Side-chain replacements in a minibinder against the CWC27 cyclophilin domain

The target is the cyclophilin-type domain of peptidyl-prolyl isomerase CWC27 from Gibberella zeae: PTASVIIHTTRGELSVELFAKQAPLTCRNFLQLALDGYYDNTIFHRLVPGFILQGGDPTGTGNGGESIYDGGAFSGDLDPWPMDQRMGKNAGPTGINFKDEFHSRLKFNRRGLLGSANESRPDTNSSQFFFTLDTAEELNGKNTMFGRIAGDTVYNLAKMGEGEVDEATERPTYPVKIERIEI

The starting binder is a helical, 94-residue minibinder: MSRLERLFEEGLRKQDERLRKMFKTREELLFSVGYGVVFEELFRRKRYYREYPDNPEFRRKAELAHRFIERLKKVETLEELLRLMEEIERELIQ

The site is mostly loops. It runs from target Leu33 and Asp36 on a helix, past Tyr38 and Asp40, across the stretch from Pro58 to Trp81, and out to Ala168 through Arg171. All structures and binding outcomes here are predictions, with no experimental measurements behind them. Every replacement is in the binder.

1. The Glu40→Met variant is a keeper, predicted to bind far better than the starting design. Binder Glu40, on helix 3, hydrogen-bonds to target Tyr38 and the Gly65 backbone, but sits close to the negative charges of Asp57 and Glu66. Methionine gives up those bonds and rests against target Pro58, Gly65 and Glu66. Relief of charge repulsion, together with a good nonpolar fit, probably outweighs the lost bonds. This becomes the running best.

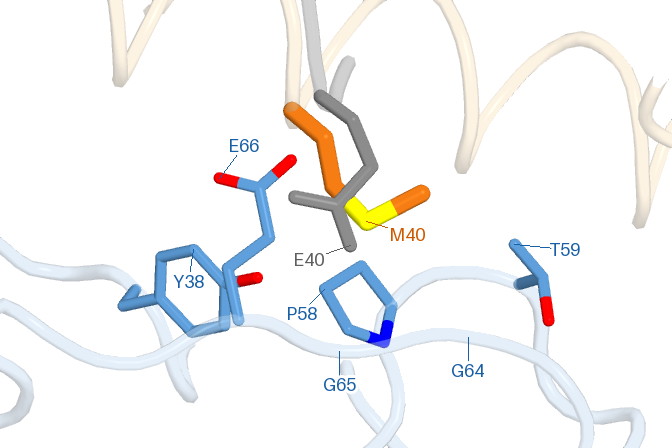
Glu40→Met, with the old side chain gray, the new one orange, and target residues including Tyr38, Pro58, Gly65 and Glu66 in blue. In every panel, a dashed line is a polar contact in that particular model; only those that persist from model to model count as bonds in the text.

2. Met40→Arg/Phe58→Tyr is a large loss for predicted binding. Binder Phe58, on helix 4, has no consistent target contact, so suspicion falls on losing the Met40 packing. However, the variant cannot be placed reliably on the target, and neither replacement is tested alone, so the blame stays unassigned.

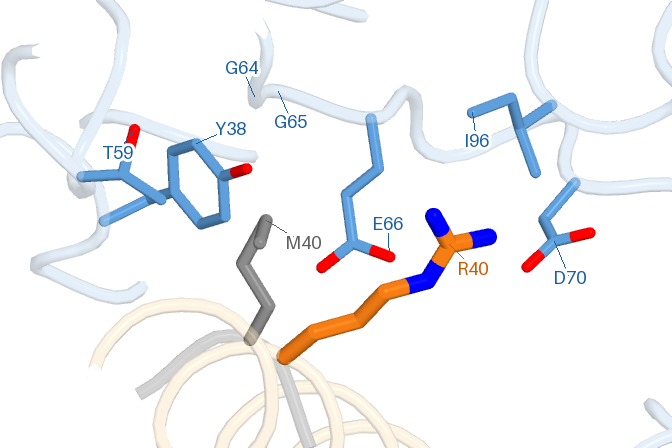
Met40→Arg beside target Tyr38, Gly65, Glu66 and Asp70.

3. Phe43→Ile leaves predicted affinity about as is. On helix 3, the phenylalanine touches target Leu33, Asp36 and Tyr38, while the smaller isoleucine reaches only the last two. A few packing contacts appear elsewhere, including binder Phe39 against target Gly37. The aromatic ring seems dispensable, but the running best is unchanged.

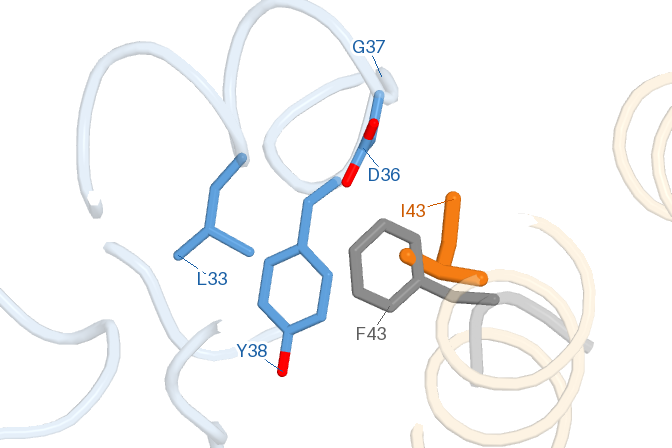
Phe43→Ile beside target Leu33, Asp36, Gly37 and Tyr38.

4. For Phe43→Ile/Lys46→Arg, the computed verdict is stabilizing for binding. Binder Lys46, on helix 3, only grazes target Asp36, whereas arginine hydrogen-bonds to its backbone. Ile43 packs as in the previous variant. The binder also shifts, exchanging some contacts for new ones with target Trp81 and Met83. Since Ile43 alone is neutral, Arg46 likely supplies the gain, at least alongside isoleucine. Both replacements carry forward.

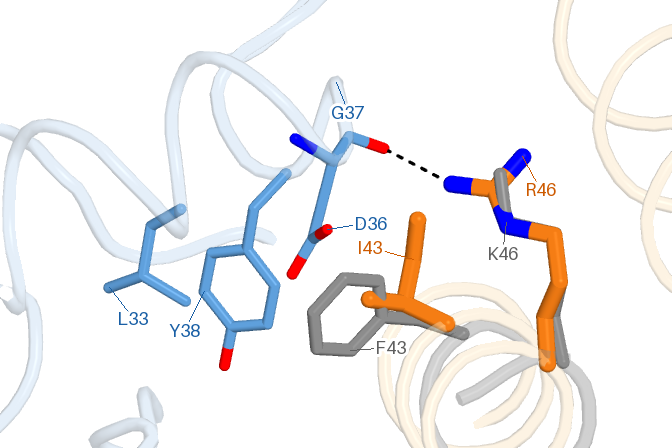
Phe43→Ile/Lys46→Arg beside target Leu33, Asp36, Gly37 and Tyr38.

5. The Gln94→Tyr mutant is expected to bind far less avidly than the running best. Gln94 is the binder's last residue and merely brushes target Pro80. The tyrosine variant has no dependable bound arrangement, and the contacts do not explain so large an effect. Gln94 stays.

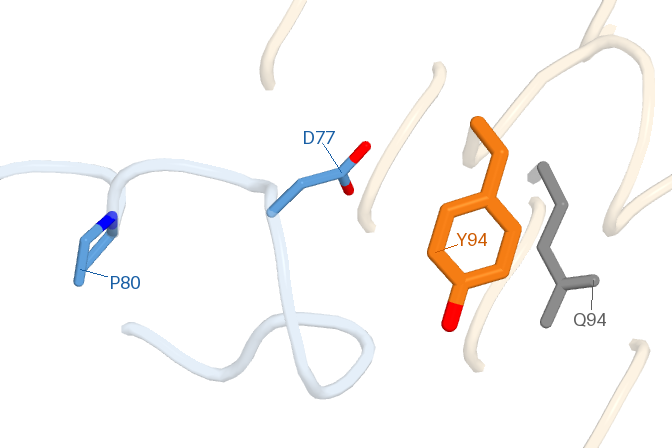
Gln94→Tyr with target Asp77 and Pro80.

6. The Lys14→Arg variant shows no real gain or loss in predicted binding. Either side chain on binder helix 1 forms a salt bridge with target Asp84, so conserving the charge plausibly conserves the contribution. Other contacts come and go without evident net effect, and Lys14 stays.

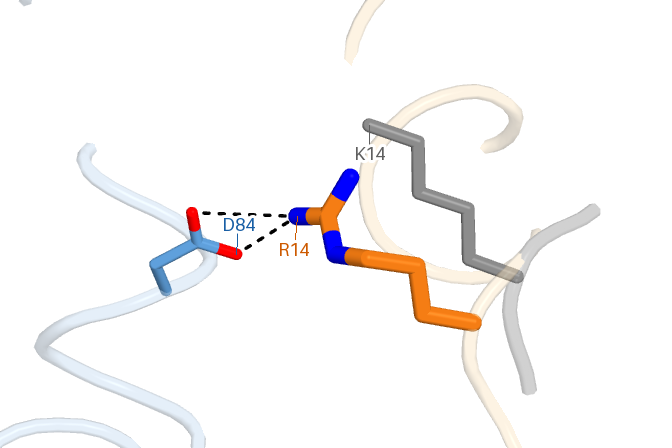
Lys14→Arg with target Asp84.

7. Leu19→Ala is a large gain for modelled binding. The leucine, on helix 2, lies against target Thr61, while alanine hardly reaches Thr61 or Asn63. The binder repositions: its Gln15 now packs against and hydrogen-bonds to target Thr61, and its Asp16 hydrogen-bonds to target Asn63, although the contacts with target Met83 disappear. Removing bulk apparently lets these polar neighbours settle onto the loop. Ala19 joins the running best.

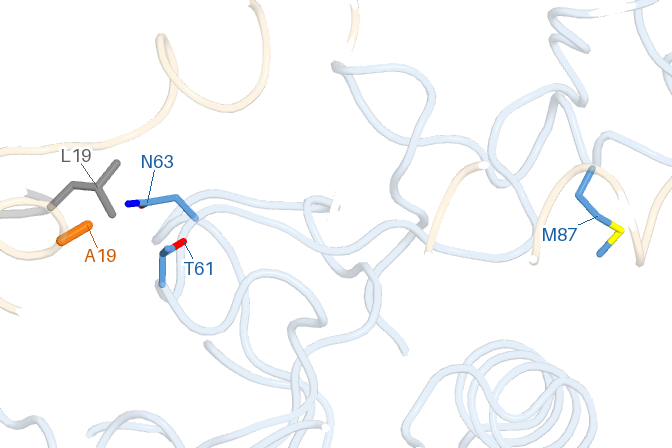
Leu19→Ala with target Thr61, Asn63 and Met87.

8. Lys14→Tyr/Tyr48→Arg leaves computed affinity essentially unchanged. In the current arrangement binder Lys14 only skims the target, and tyrosine there finds target Pro93. On helix 3, Arg48 retains the packing of Tyr48 against target Phe74 and Trp81, adding Leu78 and a salt bridge to Asp70. The extra contacts bring no apparent advantage, and neither replacement is kept.

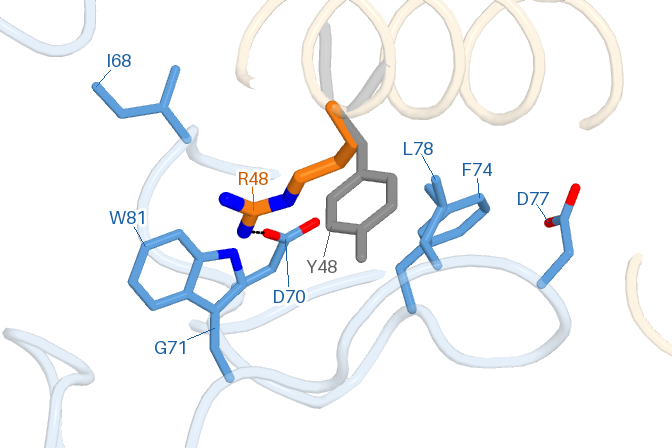
Tyr48→Arg with target Asp70, Phe74, Leu78 and Trp81.

9. For Arg18→Phe, the predicted verdict is destabilizing for binding. Binder Arg18, on helix 2, touches target Thr169 and pairs with Glu170, though it lies near the target's own Arg46. Phenylalanine removes that repulsion and packs along target Ala168 to Glu170, but cannot form the salt bridge. The bond from binder Asp16 to target Asn63 also goes. These polar interactions seem worth more than the added packing, so Arg18 stays.

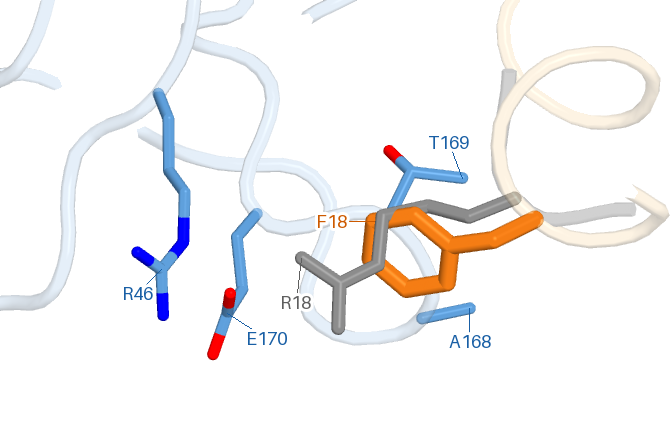
Arg18→Phe with target Arg46, Ala168, Thr169 and Glu170.

10. The Arg3→Val/Arg45→Thr mutant is expected to bind much as the running best does. On helix 1, position 3 goes from grazing target Ser75 to packing against Gly88 and Lys89. On helix 3, position 45 lets go of target Phe74. The binder shifts, gaining helix 1 contacts with target Lys89 to Ala91 while its Tyr48 leaves target Trp81. Gains and losses may cancel, and the pair is not adopted.

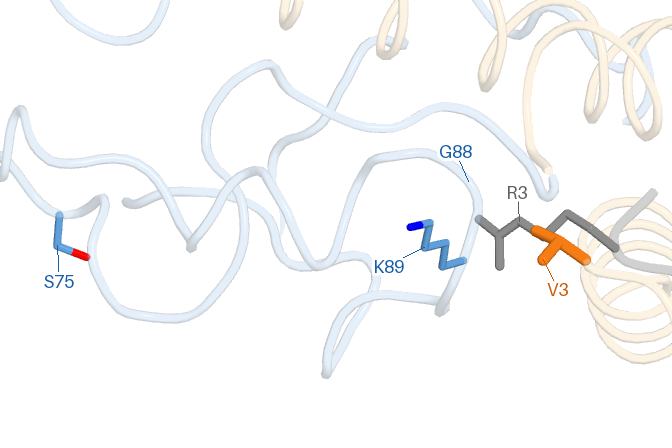
Arg3→Val with target Ser75, Gly88 and Lys89.

11. The Gln15→His variant is one to drop, predicted to bind worse. From a binder loop, Gln15 hydrogen-bonds to both target Thr61 and Asn63. Histidine makes neither bond, and neighbouring Asp16 loses its bond to Asn63 too. The more rigid ring probably fits this small network poorly.

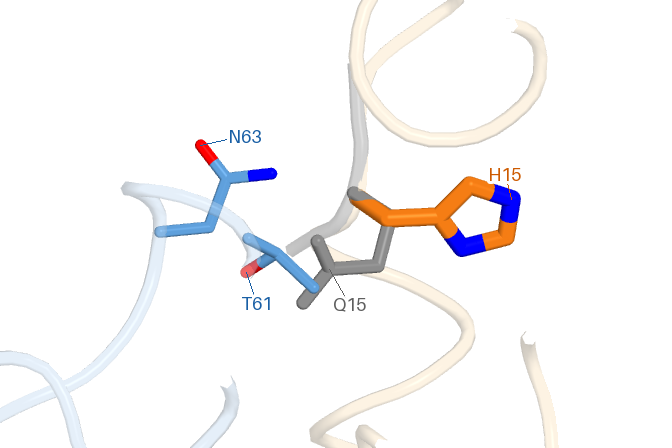
Gln15→His with target Thr61 and Asn63.

12. Gln15→Thr/Ser32→Arg is binding-neutral in the prediction. Threonine also forfeits the Gln15 hydrogen bonds, but here binder Asp16 gains a backbone hydrogen bond to target Asn63, and binder Ala19 meets target Thr61. On helix 3, Ser32 bonds to the backbone of target Thr59, while arginine bonds to the backbones of both Pro58 and Thr59. Threonine may be better tolerated than histidine, or Arg32 may compensate; the pair cannot distinguish these explanations. Neither is kept.

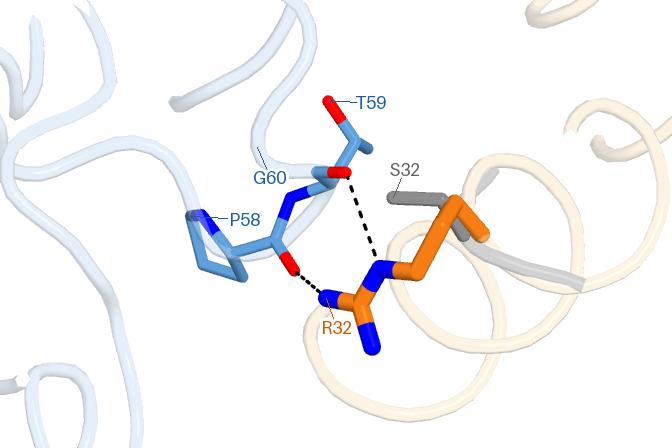
Ser32→Arg with target Pro58, Thr59 and Gly60.

13. Arg3→His leaves modelled affinity about where it is. Arginine makes only glancing contact with target Ser75, and histidine does little more along Ser75 to Asp77. This end of helix 1 appears to contribute little, and Arg3 stays.

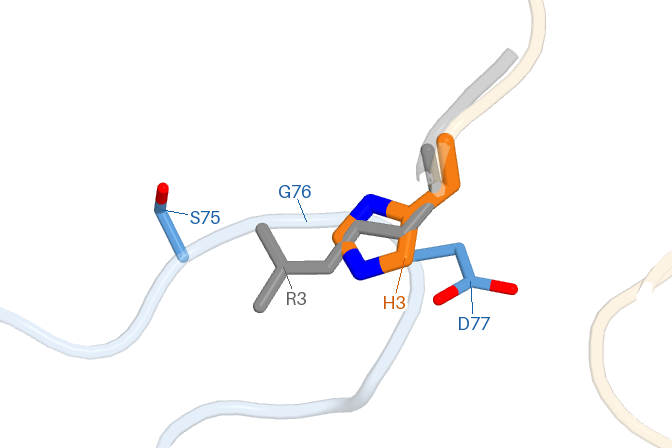
Arg3→His with target Ser75, Gly76 and Asp77.

14. For Tyr48→Arg alone, the computed verdict is neutral for binding. Arginine keeps the contact with target Trp81, trades Phe74 for Leu78, and hydrogen-bonds to the Gly71 and Leu78 backbones. Elsewhere, binder Lys73 loses its salt bridge to target Asp40. The Asp70 bridge of variant 8 does not recur, suggesting that Arg48 has no fixed polar partner. Tyr48 stays.

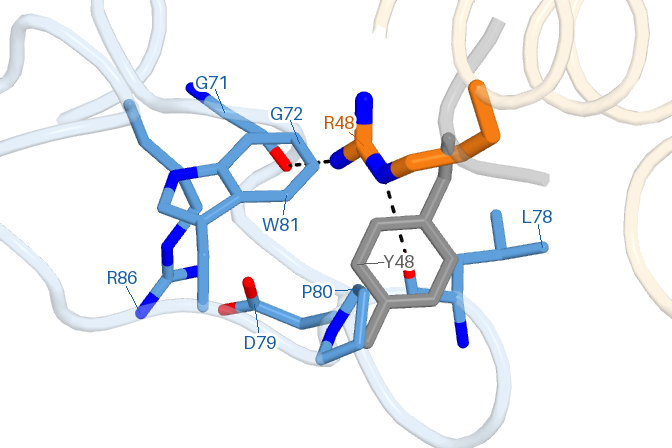
Tyr48→Arg with target Gly71, Leu78 and Trp81.

The overall best is variant 7, carrying Leu19→Ala/Glu40→Met/Phe43→Ile/Lys46→Arg and predicted to bind far better than the start: MSRLERLFEEGLRKQDERARKMFKTREELLFSVGYGVVFMELIRRRRYYREYPDNPEFRRKAELAHRFIERLKKVETLEELLRLMEEIERELIQ

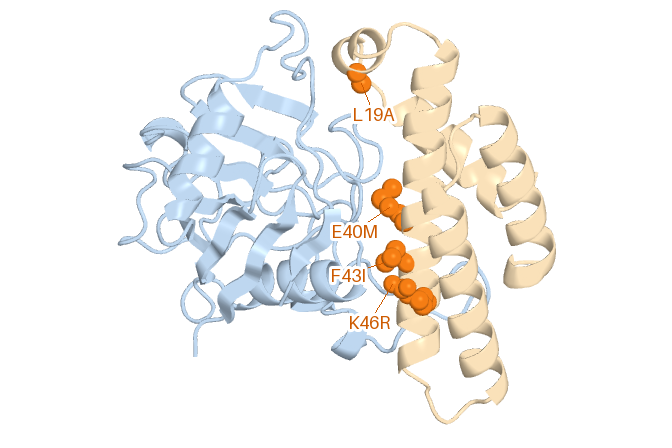
The whole final complex, with the target pale blue, the binder pale orange and the side chains that differ from the start as orange spheres.

The predictions favor a binder that holds two regions. Along helix 3, they favor uncharged Met40 against target Tyr38, Pro58 and Gly65, a hydrophobic residue at 43, and arginine at 46 reaching the target Asp36 backbone. Binder Arg44, Arg47 and Lys73 pair with target Glu66, Asp36 and Asp40, though their importance is untested. Around helix 2, the preference is for small Ala19, hydrogen-bonding residues at 15 and 16 facing target Thr61 and Asn63, and positive Arg18 beside target Glu170. Binder positions 3, 14 and 48 tolerate the replacements tried.

The predictions argue against glutamate at 40, leucine's bulk at 19, phenylalanine at 18, histidine at 15, tyrosine at 94 and the Arg40/Tyr58 combination. Extra contacts alone are a poor guide here: the largest predicted gains come with removing an acid from acidic surroundings and trimming a side chain beside the target's Thr61 loop.